Researcher: An aspartate on one of the target's helices meets a lysine, a tyrosine and a leucine from our starting antibody. The target is a RelB/DinJ family type II antitoxin from Actinomycetota.

Target sequence: MKTATLNMRVDPSVKEEAERVYAQFGMNLTDAVNVFLHKSIMEGGLPFELRQPRFNAETEAAMREAREIY

Starting heavy-chain and light-chain variable domains: VH: EVQLVESGGGLVQPGGSLRLSCATSGYTISNDFMHWMRQAPGKGLEWVAGISVKFDITSYADSVKGRFTISVDKSKNTLYLQMNSLRAEDTAVYYCARKRNNDDDLTPGGLDVWGQGTLVTVSS VL: DIQMTQSPSSLSASVGDRVTITCRASQDIFGLLNWYQQKPGKAPKLLIYYADYLESGVPSRFSGSGSGTDYTLTISSLQPEDFATYYCQQHLSAPLTFGAGTKVEIK

Predicted complex (target, then binder):
């Protein structure tokens, strides 16, 4: 299988902090980006929710409490 | 040409200590990931320890936690495995290996360079 | 920890045979899987990384495939120098666990 390169410009401090995060798992940044791309293909989009808050904290607490009653 | 050469193996009694060295040449240890693996006689490969050289973040297999310490001396371009409180089940050939961390082009890779191995025998 | 279940543990084959070895992870590893070949008395040699990328200098008869939890190494036409033990390894998260190995023997 042939490889392709991916290049991007990022804030140096963001890059380093991300590298440190993934190093906890034994992954380099290349591994992490490949996981993200694979997961994005599986999900058909970003593999995390991108949304504005729909419920205030009081409402979310009430929903959480209702789930735990039983 | 990149080479890894292990040394420091030998015969040791249970409870003893050894320090393994992995000398590197043809490249400078800087921000790669480096690992120790082992293989008991007639058995499969087992990952032992790893280090992110850039961040000095270490990880260990449960079977060696608290007894083994992985480290790098950049001035000597050498990876180490300090093995304390050795047990018979630690008897194995120990290999070092590296994974390049090429941040600039996000090129994938695996453990592409391995040493030849050094034998550690733990018996009375 | 991510467990790697490799099968078969051994197989017998003739030169020219198509050989298939499988590896199953206990969770999705997103293609972060390496294959190694090891001959007796020698260090392991990287064959395949990221499930299907062929390492430089490895013959094209070797190929990898798979996704999610299920991965396969294929040798399309077995050669005399291919009789060895093969290992998979997940590289998603430490501990970087190996499969138990598959010994490919001459029939």
């Amino acid at each position: 299988m042939k490889t392709a390169t991916l290049n991007m410009r990022v804030d140096p401090s963001v890059k380093e902090e991300a590298e440190r995060v993934y190093a906890q798992f034994g992954m380099n940044l290349t591994d992490a980006v490949n996981v993200f791309l694979h997961k994005s293909i599986m999900e058909g989009g970003l593999p995390f929710e991108l949304r504005q808050p729909r419920f205030n904290a009081e409402t979310e607490a009430a929903m959480r409490e209702a789930r735990e009653i039983y | 040409e990149v080479q890894l050469v292990e040394s420091g193996g030998g015969l040791v009694q249970p409870g003893g200590s050894l320090r393994l060295s992995c000398a590197t040449s043809g490249y400078t240890i800087s921000n790669d990931f480096m690992h120790w693996m082992r293989q008991a006689p007639g058995k499969g490969l087992e990952w032992v320890a790893g280090i992110s050289v850039k961040f000095d973040i270490t990880s260990y297999a449960d079977s060696v936690k608290g007894r083994f310490t992985i480290s790098v001396d950049k001035s000597k371009n050498t990876l180490y495995l300090q093995m304390n409180s050795l047990r018979a089940e630690d008897t194995a050939v120990y290999y070092c290996a590296r994974k390049r961390n090429n941040d600039d082009d996000l090129t994938p890779g695996g453990l592409d360079v391995w040493g030849q191995g050094t034998l550690v025998t733990v018996s009375s | 920890d991510i467990q790697m279940t490799q099968s078969p543990s051994s197989l017998s084959a003739s030169v020219g045979d198509r050989v298939t070895i499988t590896c199953r992870a206990s969770q999705d590893i997103f293609g972060l899987l390496n294959w190694y070949q090891q001959k007796p008395g020698k260090a392991p040699k990287l064959l395949i990384y990221y499930a299907d990328y062929l390492e430089s200098g490895v013959p094209s008869r070797f190929s990898g495939s798979g996704s999610g939890t299920d991965y396969t190494l294929t040798i399309s036409s077995l050669q005399p120098e291919d009789f060895a033990t093969y290992y998979c390894q997940q590289h998603l998260s430490a501990p970087l666990t190996f499969g138990a190995g598959t010994k490919v023997e001459i029939k």

Modeller: All structures and outcomes here are computed, not measured. Numbering is sequential along each chain, and residues without a chain label are the target's. That aspartate, Asp31, forms a salt bridge with heavy-chain Lys99, hydrogen-bonds to light-chain Tyr50 and touches light-chain Leu32. Nearby, heavy-chain Phe33 covers Ala23 and the Gly26–Asn28 loop.

Researcher: What does heavy-chain D103S+L106I+T107D do?

Modeller: Predicted affinity is essentially unchanged. In CDR-H3, Ser103 removes a negative charge near Glu19, but Ile106 loses leucine's contacts with Leu6, Leu29 and Thr30, and heavy-chain Asp107 only grazes the target. Gains and losses may cancel. The starting design remains the current lead.

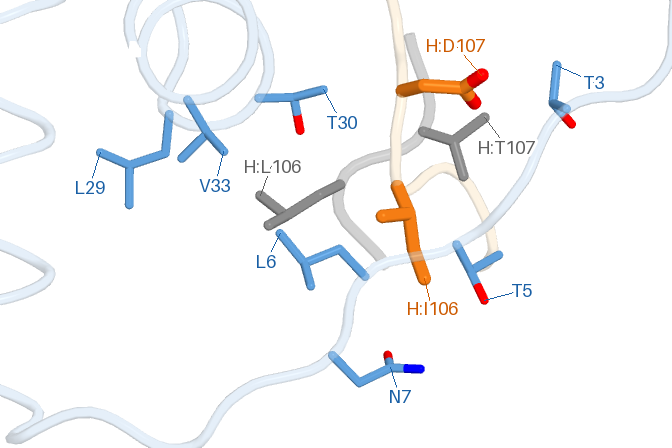
Heavy-chain L106I+T107D near Leu6, Leu29 and Thr30, with old side chains gray, new ones orange and target residues blue. Here and below, any dashes link polar atoms that lie close in one sampled model; some don't hold up in repeat predictions, and the text doesn't count them.

Researcher: And heavy-chain F55V with light-chain Y50R+Y53F?

Modeller: The modelled interface deteriorates, with no reliable placement of the antibody. Heavy-chain Phe55 lies along Glu16, Glu19, Arg20 and Ala23, a stretch valine probably cannot span. The mutant also gives up the light-chain tyrosine that bonds to Asp31, so the cause is uncertain.

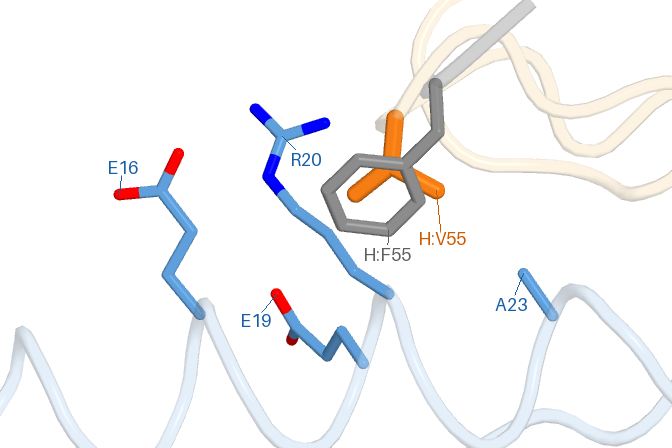
Heavy-chain F55V beside Glu16, Glu19, Arg20 and Ala23.

Researcher: How about heavy-chain T107S with light-chain D52L?

Modeller: Predicted affinity increases, making this the current lead. Light-chain Leu52 touches Met1 as the aspartate does, but plausibly suits that greasy side chain better. Heavy-chain Ser107 has no lasting contact, yet its loop gains a salt bridge from Asp103 to Lys15 and a backbone hydrogen bond between Arg100 and Asn28. Either edit could be responsible.

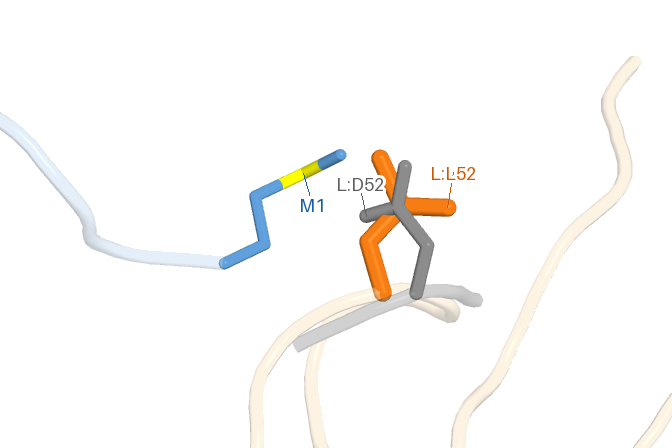
Light-chain D52L beside Met1.

Researcher: Next is heavy-chain F33M+R100T with light-chain L32R.

Modeller: Predicted affinity decreases sharply, and no dependable complex emerges. The mutant replaces the ring over the target's loop, the residue bonded to Asn28 and the leucine against Asp31 and Val35. Any of these could matter.

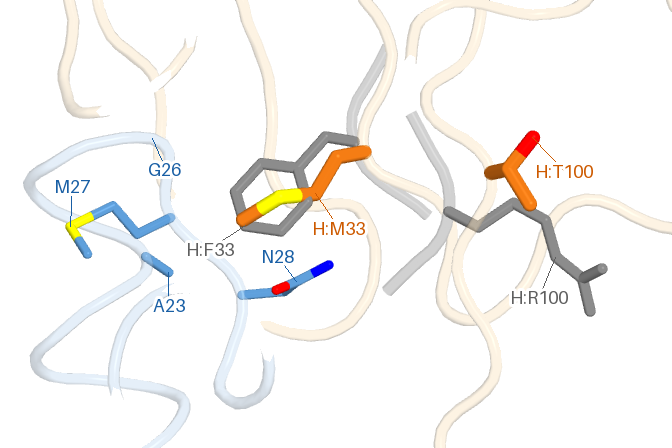
Heavy-chain F33M+R100T near Ala23, Gly26, Met27 and Asn28.

Researcher: What about light-chain Y53F alone?

Modeller: The modelled interface holds level, so the edit is not kept. Both rings rest against Met1, Lys2 and Thr3, suggesting that the hydroxyl contributes little.

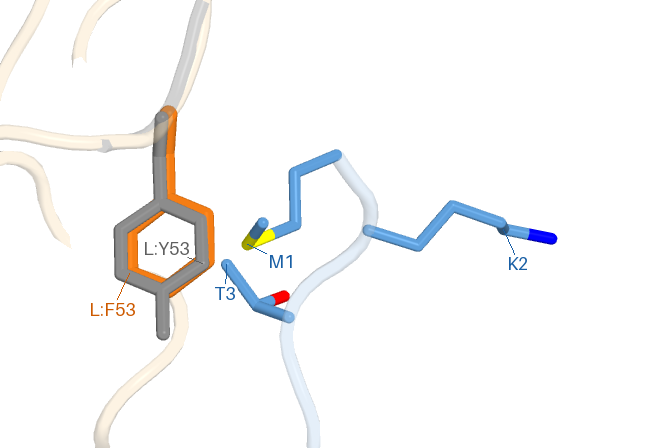
Light-chain Y53F beside Met1, Lys2 and Thr3.

Researcher: And light-chain A94L?

Modeller: The modelled interface improves, and this becomes the current lead. Alanine offers a backbone hydrogen bond with Phe25. Leucine loses it but lies against Phe25 and Gly26, and the added nonpolar contact apparently more than compensates.

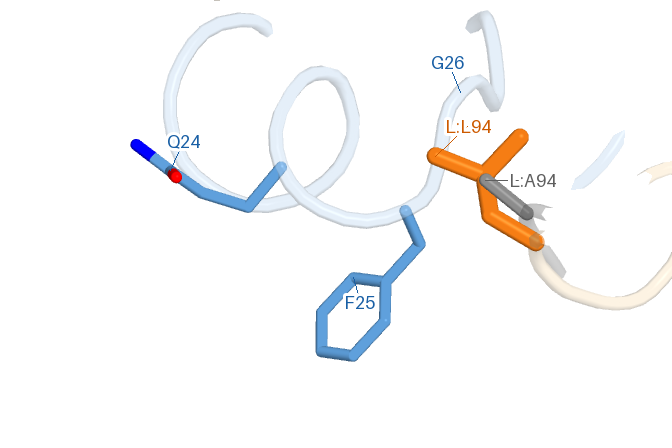
Light-chain A94L near Gln24, Phe25 and Gly26.

Researcher: What happens with heavy-chain F55L and light-chain L32D+Y53D?

Modeller: Predicted affinity decreases steeply, leaving no trustworthy pose. Two rings that contact the target disappear, and light-chain Asp32 would put a negative charge beside Asp31. Repulsion is plausible, though not isolated.

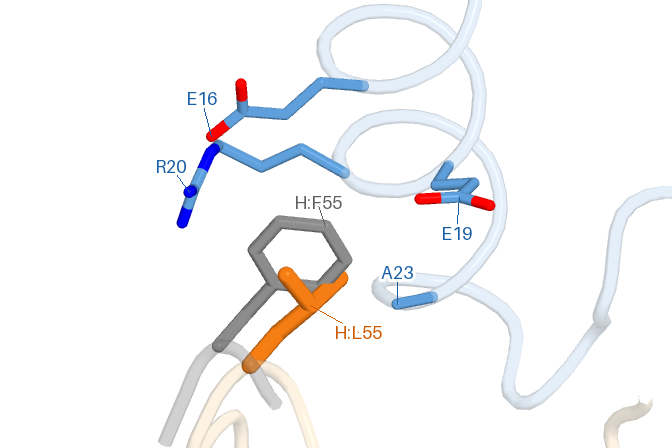
Heavy-chain F55L beside Glu16, Glu19, Arg20 and Ala23.

Researcher: How does light-chain Y53W fare?

Modeller: Predicted affinity stays about the same, and the current lead stands. Tryptophan reaches the same first three target residues as tyrosine, so a larger ring seems to add nothing.

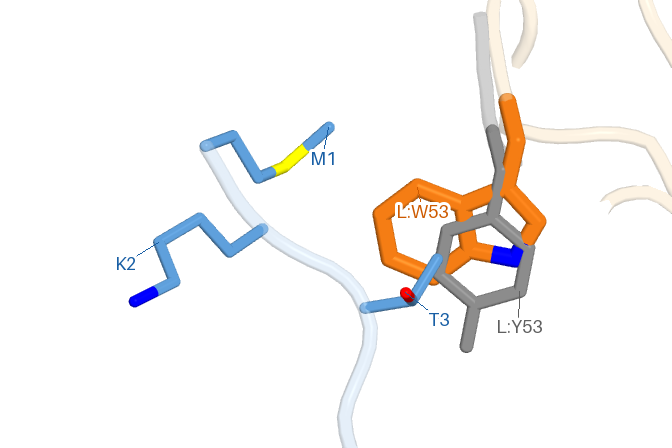
Light-chain Y53W beside Met1, Lys2 and Thr3.

Researcher: And heavy-chain F55Q with light-chain Y50G?

Modeller: The modelled interface deteriorates badly. Heavy-chain Gln55 loses Glu16 but keeps its other neighbours and hydrogen-bonds to Arg20. Light-chain Gly50 loses the tyrosine's contact with Thr30 and its hydrogen bonds to Asp31's side chain and backbone. That looks like the greater loss, although the edits come together.

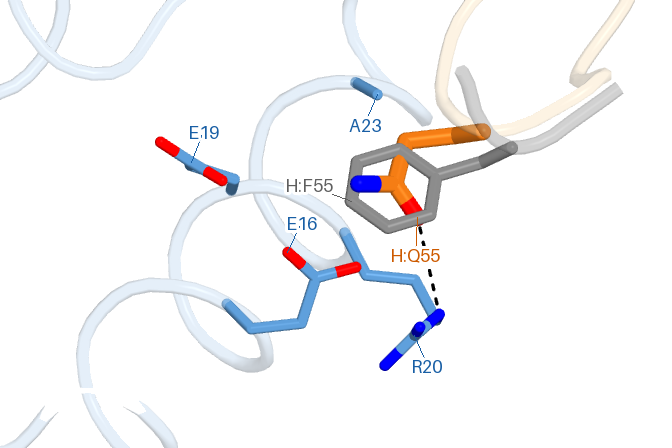
Heavy-chain F55Q beside Glu16, Glu19, Arg20 and Ala23.

Researcher: What does light-chain F30M do?

Modeller: Predicted affinity hardly moves, so phenylalanine stays. Methionine misses Met42 but retains Val35, His38, Lys39 and the backbone hydrogen bond with His38. A flexible nonpolar side chain seems adequate here.

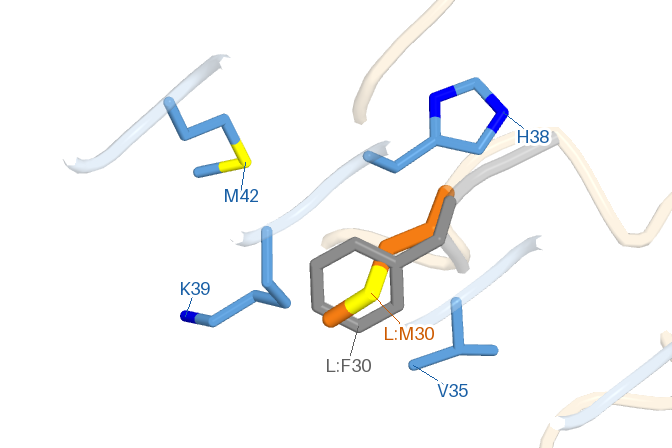
Light-chain F30M near Val35, His38, Lys39 and Met42.

Researcher: Now heavy-chain N102K with light-chain H91R?

Modeller: There is a large decrease in predicted affinity. Light-chain Arg91 forms a salt bridge with Asp31, which histidine only brushes. However, heavy-chain Lys102 loses asparagine's hydrogen bond to Asn28 and contact with Thr30, and heavy-chain Arg100 also lets go of Asn28. The new charge pair may not repay those losses.

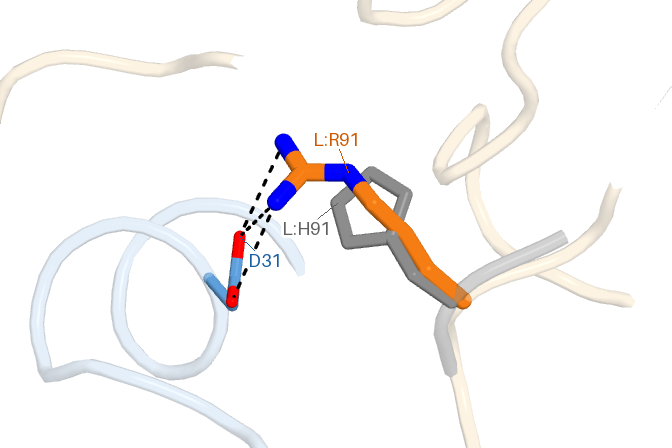
Light-chain H91R beside Asp31.

Researcher: And heavy-chain F33Y with light-chain L32R+Y49F?

Modeller: The modelled interface deteriorates severely. Heavy-chain Tyr33 bonds to Ala23's backbone but loses Met27 and Asn28. Light-chain Arg32 trades Asp31 for Asn34, while light-chain Phe49 still just skims Thr3. Light-chain Tyr50 and heavy-chain Arg100 each lose a hydrogen bond too, suggesting a disturbance across the site's centre.

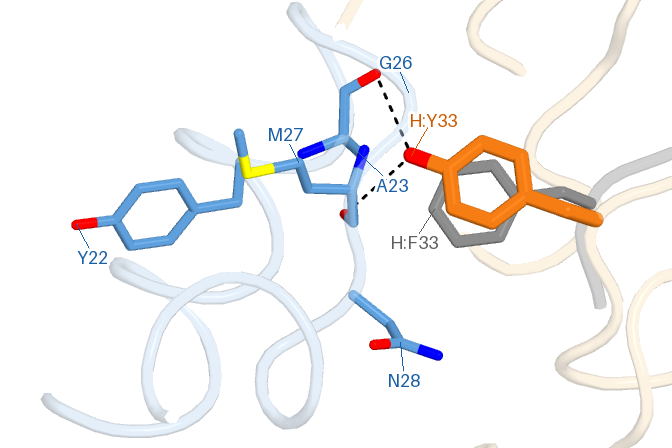
Heavy-chain F33Y near Ala23, Gly26, Met27 and Asn28.

Researcher: What about heavy-chain L106E with light-chain Y53F+L94Y?

Modeller: Predicted affinity increases, and all three edits enter the current lead. Light-chain Tyr94 extends the contact from Phe25 and Gly26 to Gln24 and restores the backbone hydrogen bond with Phe25. It is the likeliest contributor, though unproven: Y53F alone is neutral, and neither leucine nor glutamate at heavy-chain 106 holds a stable contact at this stage.

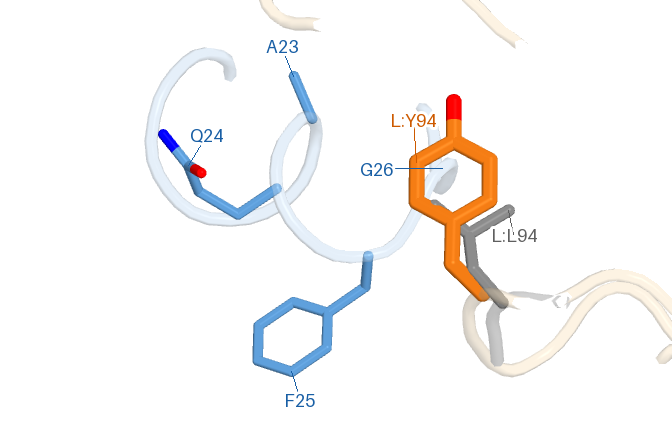
Light-chain L94Y near Gln24, Phe25 and Gly26.

Researcher: Next is light-chain L32A+L92F+Y94I.

Modeller: Predicted affinity decreases greatly. Light-chain Phe92 makes firmer contact with Met27 and Val35, but Ala32 on that chain no longer reaches Asp31 or Val35. Light-chain Ile94 retains only Phe25, without the hydrogen bond. Shrinking two side chains probably outweighs enlarging one.

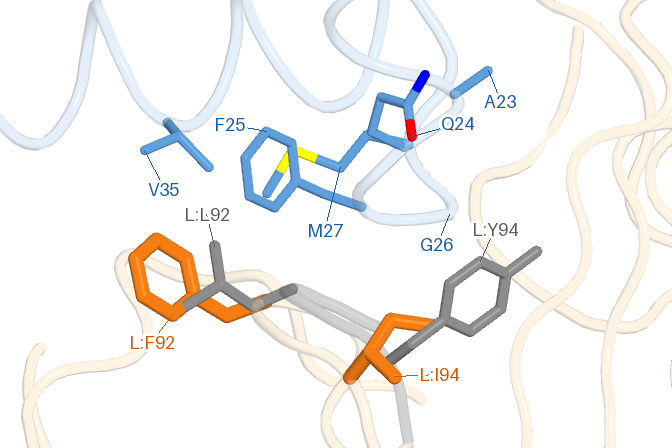
Light-chain Y94I+L92F near Gln24, Phe25, Gly26, Met27 and Val35.

Researcher: And light-chain S93M+Y94S?

Modeller: The modelled interface deteriorates. Light-chain Met93 only grazes Phe25, as the serine there does. Light-chain Ser94 gives up tyrosine's broad contact and backbone bond, the more likely cause.

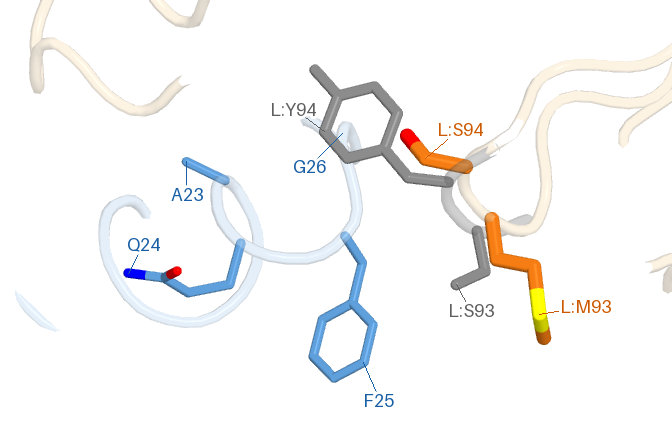
Light-chain Y94S+S93M near Gln24, Phe25 and Gly26.

Researcher: How does heavy-chain K99R with light-chain S93G compare?

Modeller: Predicted affinity is much the same, and neither edit is kept. Heavy-chain Arg99 preserves the salt bridge with Asp31, though not lysine's hydrogen bond to Gly26's backbone. Light-chain Gly93 remains marginal. Other contacts shift both ways, so retaining the positive charge may be what counts.

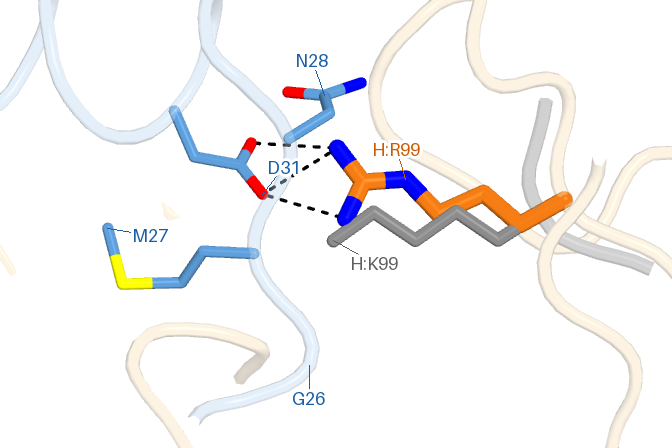
Heavy-chain K99R near Gly26 and Asp31.

Researcher: What of heavy-chain F55E with light-chain Y94T?

Modeller: Predicted affinity decreases. Heavy-chain Glu55 pairs with Arg20 but sits close to the like-charged Glu19. Light-chain Thr94 keeps the backbone bond with Phe25 while losing the ring's contact with Gln24 through Gly26. Both edits could cost something.

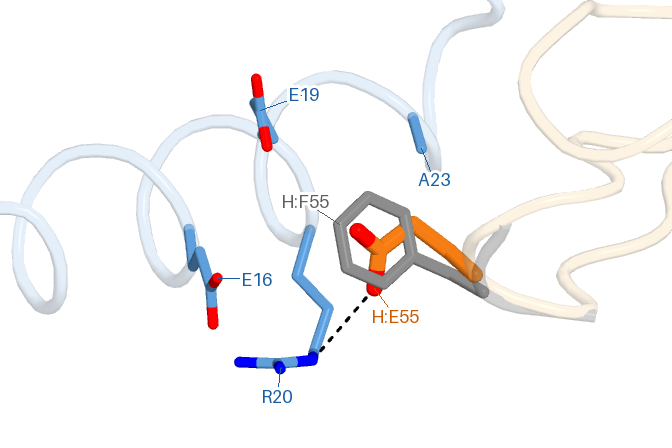
Heavy-chain F55E beside Glu19, Arg20 and Ala23.

Researcher: And heavy-chain F33L with light-chain Y50W?

Modeller: The modelled interface deteriorates. Heavy-chain Leu33 reaches Gly26 and Met27 but not Ala23 or Asn28. Light-chain Trp50 still hydrogen-bonds to Asp31's side chain but loses the backbone bond and close packing there. Each seems a less complete fit.

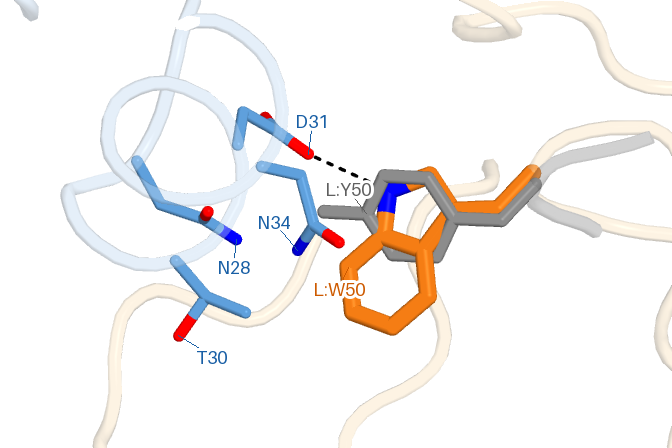
Light-chain Y50W near Thr30 and Asp31.

Researcher: Which design comes out best overall?

Modeller: The current lead, carrying heavy-chain L106E+T107S and light-chain D52L+Y53F+A94Y. Its predicted affinity increases greatly over the start, although confidence in the modelled interface is only moderate.

Final sequences: VH: EVQLVESGGGLVQPGGSLRLSCATSGYTISNDFMHWMRQAPGKGLEWVAGISVKFDITSYADSVKGRFTISVDKSKNTLYLQMNSLRAEDTAVYYCARKRNNDDDESPGGLDVWGQGTLVTVSS VL: DIQMTQSPSSLSASVGDRVTITCRASQDIFGLLNWYQQKPGKAPKLLIYYALFLESGVPSRFSGSGSGTDYTLTISSLQPEDFATYYCQQHLSYPLTFGAGTKVEIK

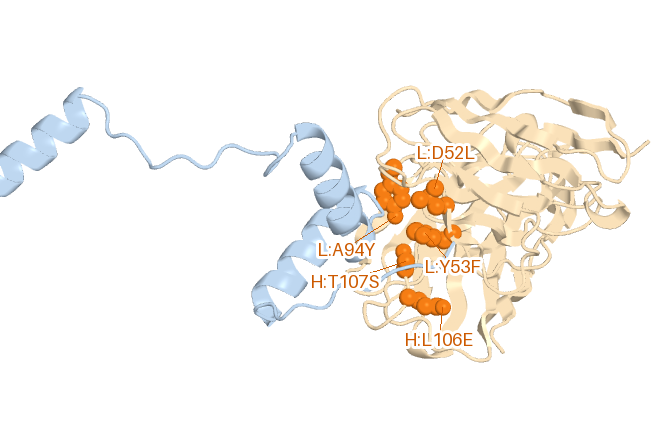
The final complex, with the target pale blue, the antibody pale orange and side chains that differ from the start as orange spheres.

Researcher: What does this target want from a binder?

Modeller: Around Asp31, the predictions favor a positive charge at heavy-chain 99, tyrosine at light-chain 50 and leucine at light-chain 32. They favor phenylalanine at heavy-chain 33 over the loop and at heavy-chain 55 along the Glu16–Ala23 helix, with heavy-chain Arg100 and Asn102 left in place near Asn28. These preferences rest on combined edits.

Beside Phe25, a large side chain at light-chain 94 is favored: leucine beats alanine in isolation, and the best design has tyrosine. The edges are more permissive, accepting phenylalanine or methionine at light-chain 30 and any of the aromatics tried at light-chain 53, with leucine at light-chain 52 a plausible match for Met1.

The predictions argue against shrinking the central side chains, putting a charge at light-chain 32, or sacrificing existing packing and hydrogen bonds for one new salt bridge.